The target was a helix-turn-helix domain-containing protein from Alphaproteobacteria.

Target sequence: MTLRSNLMTALRHEVKRWNVTQAEAAARLGISQPRLNKLVKGRFNEFRLDTLAELASKAGLTLRMTIAAPKPPPKKKRAAEKTPVAA

Starting nanobody, numbered sequentially: QVQLQESGGGLVQAGGSLRLSCAASRSLDSINLVNWYRQPPGMQRELVATIANLGLELYADSVKGRFTISRDRARNTVYLQMNSLKPEDTGVYYCNAIVVDRYSGAEYDYWGQGTQVTVSS

Backbone model:
């Protein structure tokens, strides 16, 4: 799961919660209806991360990422998960 | 199927703090997003904060800097730390889990029962 995919899922869920037409949702996000349709369909490869962050801002959301150690989150097994050898 | 149980709501004076908990019935690593929503009296439910399984956090602009979402994987629990509470933060707070089937791409929503937060002035 990528950051774009995570942010896309959150945005799609928020747009669905608005319970408005795609035309109204597009207007709120400041994009065209065809662009909104791609967002709703989950076509995340057609959106850059910075574009998705701008859309989140238009939706009244602030993005935050914790960068305490800028290692990518280990997939399901943390490098800091107290593995005896790596710790 | 994911079962969610919220706790930690209550009555608090303005300026105070509360921490909400959302215990999940399965590993948080298998849940793509966990959201906190709130429903103020007489209003529609609104997103408060999101934490993704990769550590991405989203906050409604109205709570940014005051609320912090976090998780404890060992307890399968997501928290919402709410500081500097205001009367407008009053509402029922709901935990919501989104699971995306990686093969079909289908999204599944799971909701807790809600916990009441009342902030008195």

All structures here were computed, and the binding outcomes are predictions drawn from them rather than measurements.

## Mutant 1: N32V+L58Y

In the binder, N32 of CDR1 rested on target M1, and L58 of CDR2 on target L7 and L63. With N32V+L58Y, the complex was predicted to form less readily, so the starting nanobody remained the working design. No reliable pose emerged, and neither substitution could be singled out.

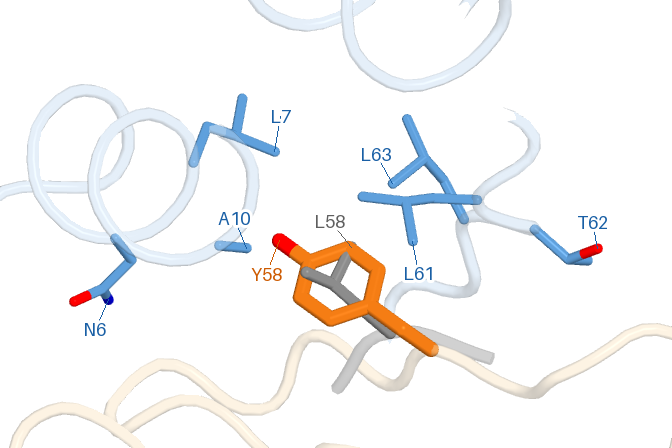
L58Y near target L7, L61 and L63, with the old side chain gray, the new one orange and target residues blue. The close-ups each come from a single predicted structure, whose polar contacts are dashed; a bond that most other predictions lack is treated as absent in the text.

## Mutant 2: L54E

Binder L54, in CDR2, touched only target T2. With L54E in place, predicted binding was far stronger, and this became the working design. The glutamate lay against target T2, L3 and N6 and hydrogen-bonded to N6. The start of this helix is partly polar, and probably suited a side chain that could both pack and accept a hydrogen bond.

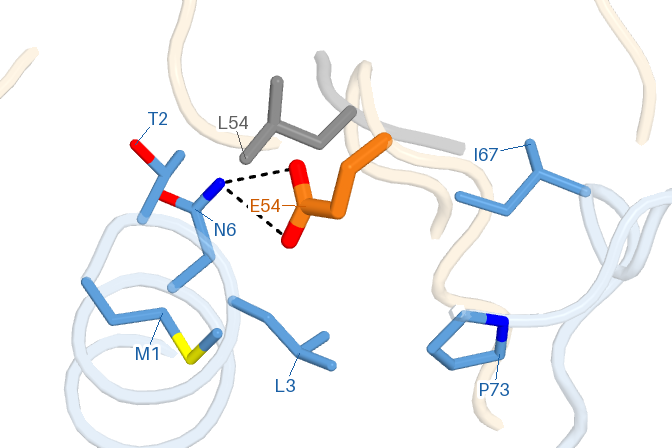
L54E beside target T2, L3 and N6.

## Mutant 3: E54D

E54D shortened the binder glutamate that contacted target T2, L3 and N6. The mutant was expected to fall short of the working design and was dropped. Aspartate hydrogen-bonded to target N6 and the L3 backbone, but no longer packed against N6. Since the charge was unchanged, glutamate's extra reach probably mattered.

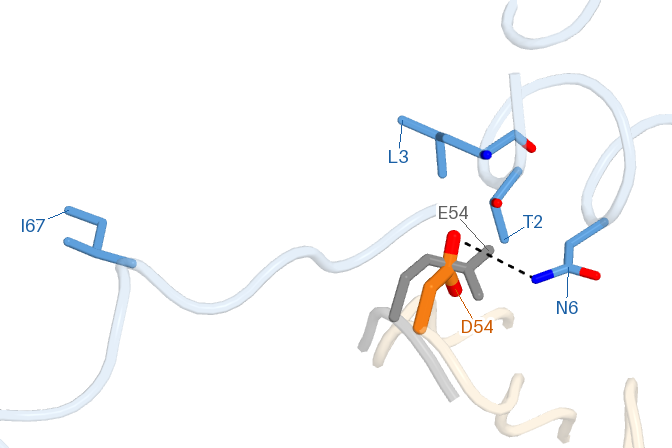
E54D with target T2, L3 and N6.

## Mutant 4: A52V+E54I+V100A

Binder A52 sat against target N6, E54 spanned target T2, L3 and N6, and V100 grazed target T9. With A52V+E54I+V100A, the modeled hold on the target loosened greatly, leaving no trustworthy pose. Isoleucine cannot make glutamate's side-chain hydrogen bond, and valine may have crowded N6, but the effects could not be separated.

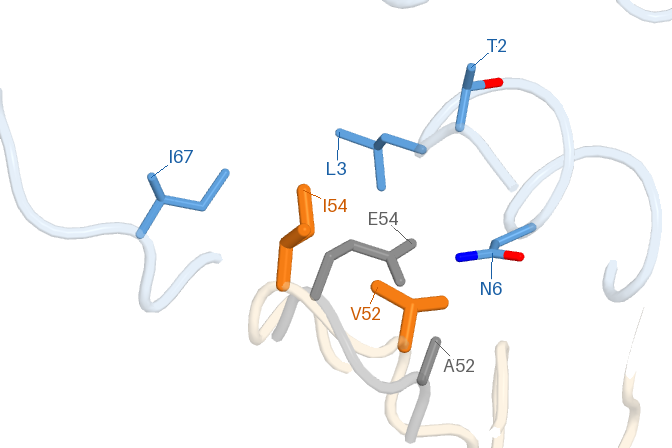
E54I and A52V near target T2, L3 and N6.

## Mutant 5: L33V+E54R

Binder L33, in CDR1, covered target N6, T9 and A10, while E54 still hydrogen-bonded to N6. L33V+E54R was predicted to be detrimental to binding and was not kept. Valine reached only target T9, and arginine touched T2 and bonded to the M1 backbone instead of N6. Either retreat from the helix could have outweighed the contacts gained elsewhere.

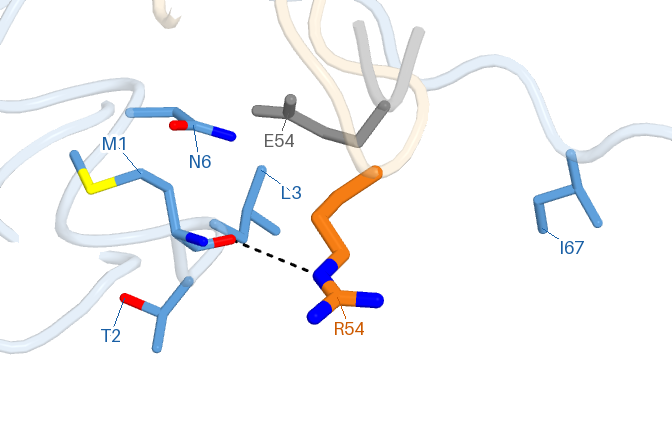
E54R near target M1, T2 and N6.

## Mutant 6: I98V+A106S

In the binder's CDR3, I98 leaned on target H13, and A106 had no lasting contact. Predicted affinity increased following I98V+A106S, and both were carried forward. Valine still met H13, and serine made no steady contact. New hydrogen bonds joined binder Y37 to target E14 and the binder N53 backbone to target N6, suggesting a subtle resettling that could not be assigned to either substitution.

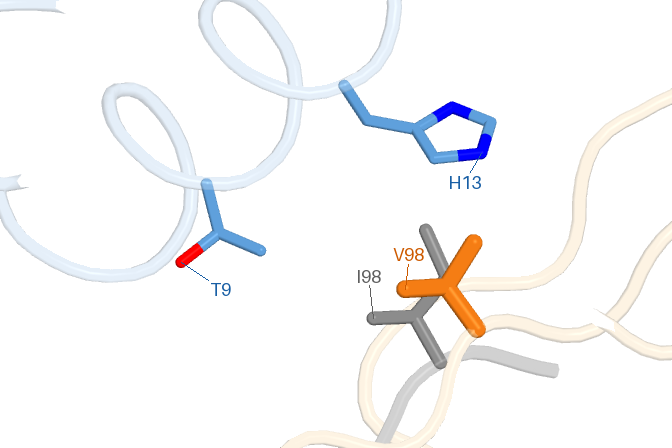
I98V beside target T9 and H13.

## Mutant 7: L58Y

L58Y now came alone, replacing the binder leucine between target L7 and L63. The complex was predicted to form far less readily, and no dependable pose was found. This hydrophobic site between helix and strand probably had too little room for a ring and its hydroxyl, which could also account for mutant 1.

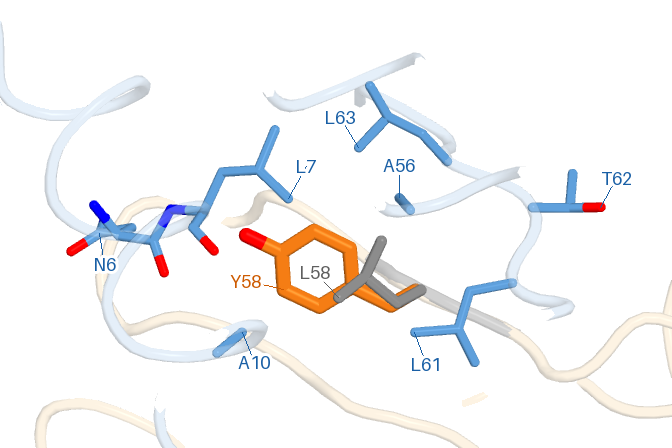
L58Y, with the mutant laid onto the earlier design's pose, among target L7, A10, L61 and L63.

## Mutant 8: L56I+Y59S+G105R

Binder L56 nestled against target L3, N6, L7 and L63. Binder Y59 paired its backbone with target T62 and rested on R64, while G105 brushed target R12. With L56I+Y59S+G105R in place, computed binding was stronger, making this the working design.

Isoleucine kept the leucine's contacts and added target M65, serine preserved the backbone pairing, and arginine found no steady partner. Binder L58 also reached target L61, and hydrogen bonds to target N6 now came from the binder's N53 side chain and E54 backbone. Better hydrophobic filling was a plausible cause, though no substitution was isolated.

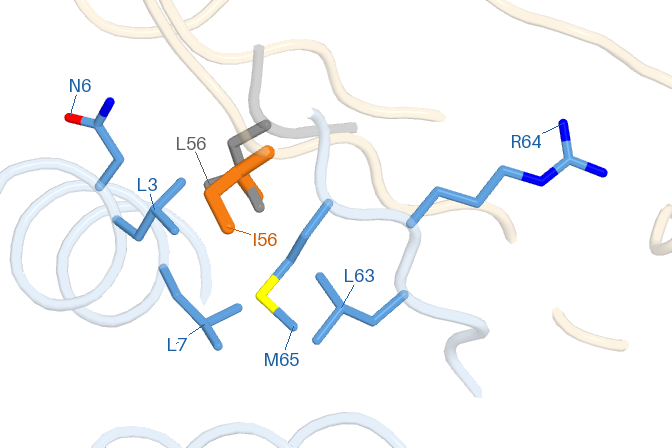
L56I among target L3, N6, L7, L63 and M65.

## Mutant 9: G55D+I56H

Binder G55 paired its backbone with target T66, next to I56 in the largely hydrophobic groove between helix and strand. Given G55D+I56H, the mutant was expected to fall far short of the working design, and it yielded no credible pose. Aspartate may have strained a turn that needed glycine's flexibility, or the polar histidine ring may have fitted the groove poorly.

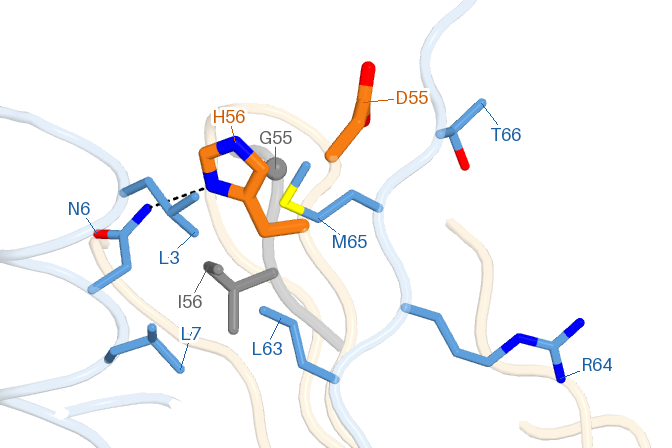
I56H and G55D near target L7, L63, M65 and T66.

## Mutant 10: N53Q+E54D+E57R

Binder N53 and the E54 backbone hydrogen-bonded to target N6, E54 also touched T2, and binder E57 paired its backbone with target R64. With N53Q+E54D+E57R, the predicted hold loosened sharply, and the mutant was set aside. Glutamine lost steady contact, aspartate still engaged T2 and N6, and binder G55 lost its bond to target T66. Arginine kept the pairing and bonded to T66, but brought positive charge close to R64. Repulsion may have added to the cost already seen for E54D.

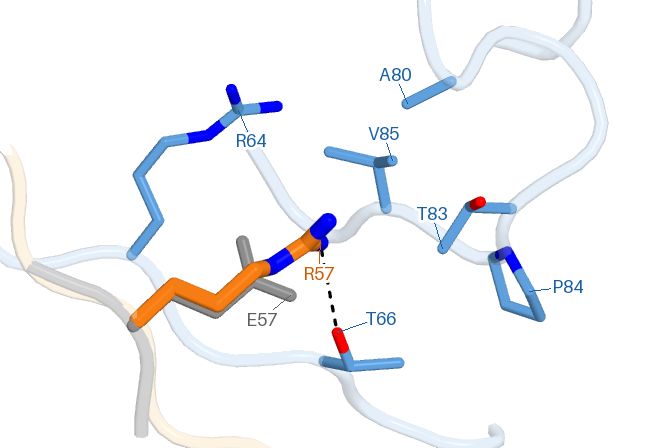
E57R near target R64 and T66, with the old binder laid onto the new pose.

## Mutant 11: I56L+L58M+D109N

Binder I56 filled the groove, L58 lay on target L7, L61 and L63, and D109 hydrogen-bonded to target H13. I56L+L58M+D109N was predicted to be highly detrimental and was not retained. Leucine lost target N6 and M65, methionine traded L61 for A10, and asparagine scarcely reached H13. Poorer packing and the missing D109 bond could both have contributed.

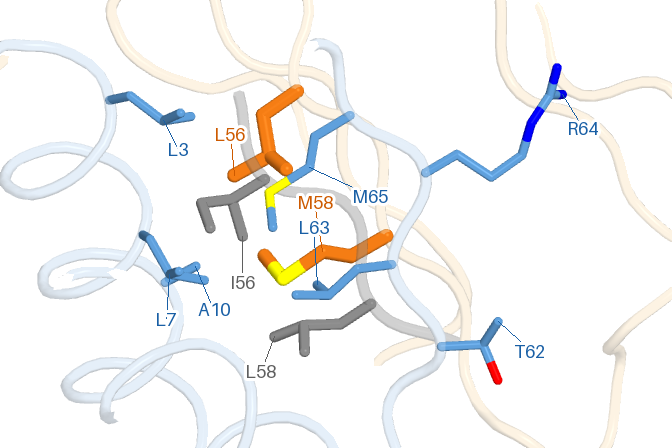
I56L and L58M near target L7, A10, L63 and M65.

## Mutant 12: V98S

Binder V98 rested on target H13. Following V98S, predicted affinity was roughly maintained, and the working design kept valine. Serine still touched H13, suggesting that this contact did not need a hydrophobic side chain. Elsewhere, binder Y37 and E107 gained polar links to target E14 and K16, while binder R45 and N53 lost theirs to target R17 and N6.

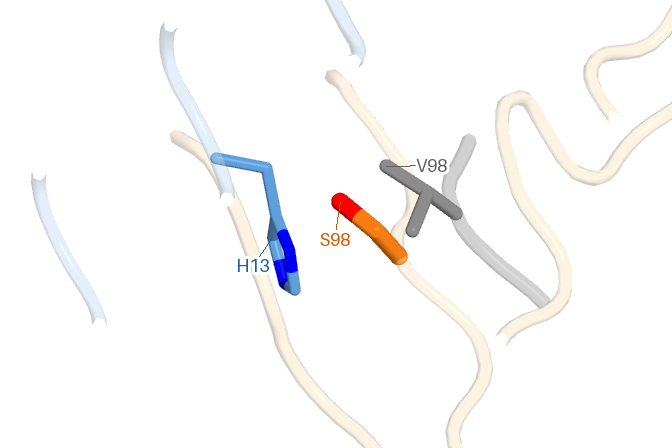
V98S beside target H13.

## Mutant 13: L33F+G55V+L58M

Binder L33 lay on target T9 and A10, G55 paired with target T66, and L58 contacted target L7, L61 and L63. With L33F+G55V+L58M, the complex was predicted to form much less readily, and the working design stood. All those contacts survived, with phenylalanine adding target H13 and valine adding L3. However, binder A52 and N53 lost target N6, and E54 lost T2, so the added bulk may have displaced CDR2.

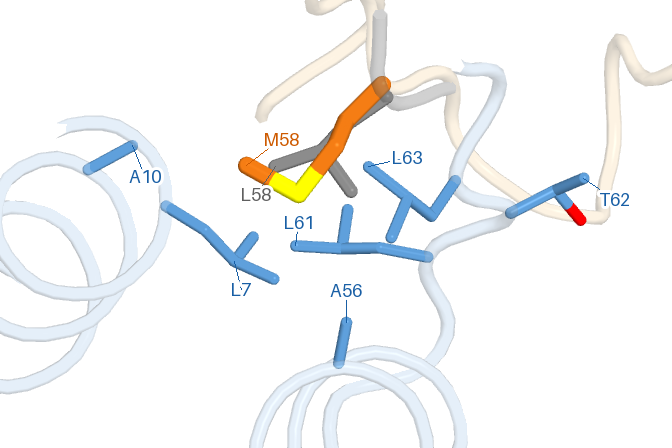
L58M among target L7, L61 and L63.

## Mutant 14: N53H+N96Y+D109E

Binder N53 hydrogen-bonded to target N6, while N96 skimmed target H13 and D109 bonded to it. With N53H+N96Y+D109E in place, modeled binding was far weaker, and none was kept. Tyrosine and glutamate both packed against and bonded to H13, and glutamate formed a salt bridge with target K16. Histidine shifted to target T2 and L3, while binder L47, A52 and E54 lost their packing on target E14, N6 and T2, respectively. The larger side chains may have unseated the binder.

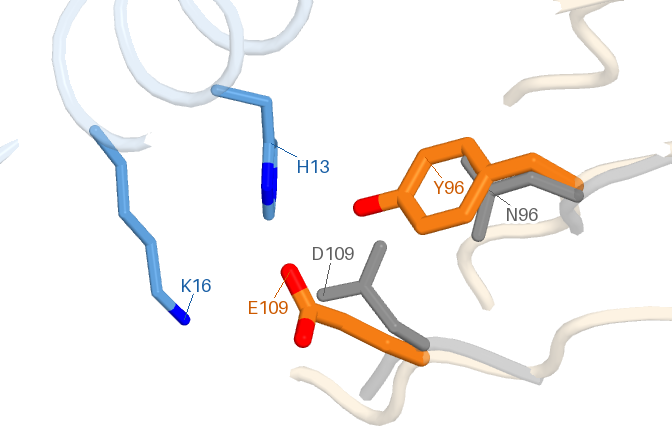
D109E and N96Y near target H13 and K16, with the old binder laid onto the new pose.

## Mutant 15: I56Y

Binder I56 contacted target L3, N6, L7, L63 and M65. Given I56Y, the mutant was expected to bind far less well than the working design, so isoleucine stayed. Tyrosine kept those contacts and added hydrogen bonds to the target backbone at N6 and L7, so its own contacts did not explain the result. The ring may have pushed its neighbors aside, since binder A52 and N53 lost target N6, and E54 lost T2.

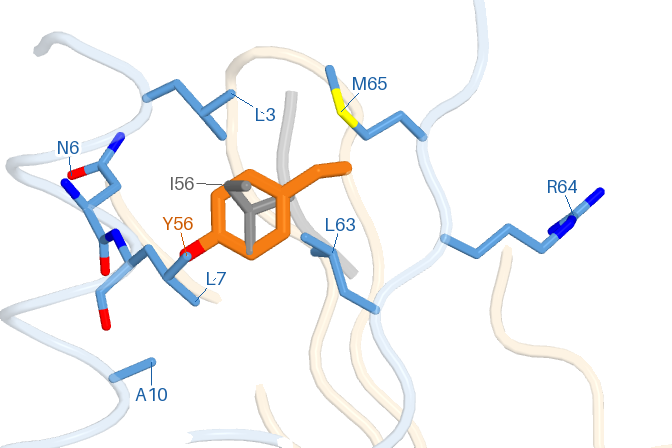
I56Y among target L3, N6, L7, L63 and M65.

## Mutant 16: E54S

Binder E54 lay against target T2 and bonded through its backbone to N6. With E54S, the computed hold loosened, and glutamate was retained. Serine bonded to N6 through both backbone and side chain but lost T2, and binder G55 lost its pairing with target T66. As with aspartate, a short polar side chain apparently could not replace glutamate's reach.

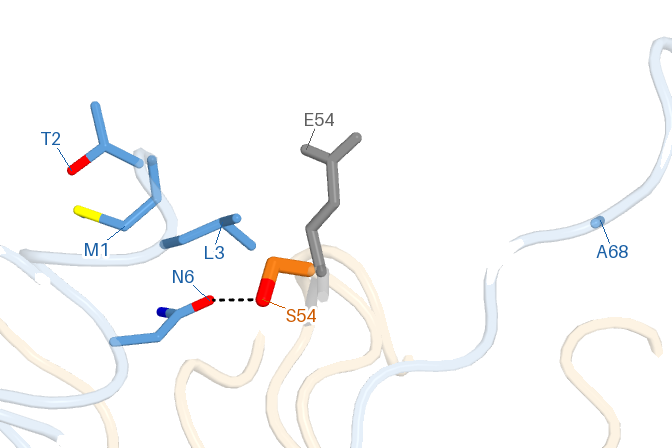
E54S near target T2, L3 and N6.

## What the predictions favor

The best design was mutant 8, carrying L54E+L56I+Y59S+I98V+G105R+A106S. It had a confidently modeled interface and was predicted to bind far better than the starting nanobody.

Final sequence: QVQLQESGGGLVQAGGSLRLSCAASRSLDSINLVNWYRQPPGMQRELVATIANEGIELSADSVKGRFTISRDRARNTVYLQMNSLKPEDTGVYYCNAVVVDRYSRSEYDYWGQGTQVTVSS

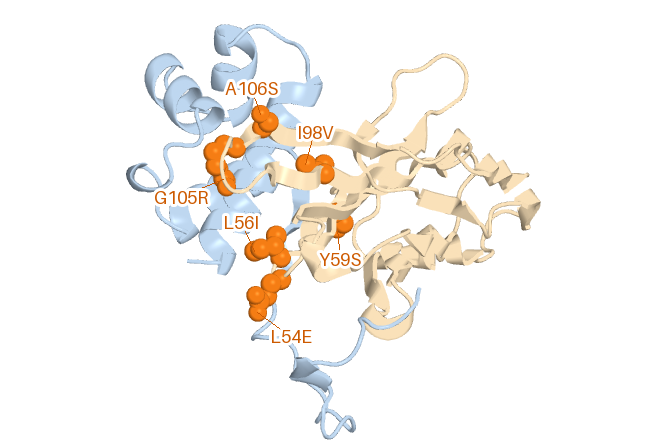
The whole final complex, with the target pale blue, the binder pale orange and side chains that differ from the start as orange spheres.

The predictions favored a binder whose CDR2 ran along the target's strand and packed against its first helix. The backbones of binder G55, E57, S59 and D61 paired with target T66, R64, T62 and G60, and this pairing did not need a large side chain at 59. Branched aliphatic residues, I56 and L58, suited the groove around target L7 and L63. At binder 54, glutamate was preferred, probably for combining length and polarity beside target T2 and N6. Farther along the helix, binder L33 covered target T9 and A10, Y37 and D109 bonded to H13, and E107 paired with R12. Binder 98 accepted valine or serine.

The clearest things to avoid were tyrosine at binder 56 or 58 and short replacements for E54. Replacing binder G55 or N53, putting methionine at 58, or placing positive charge opposite target R64 also looked unfavorable, though these were seen only in combinations. Extra contacts often brought no predicted benefit when CDR2 lost some of its packing on the helix.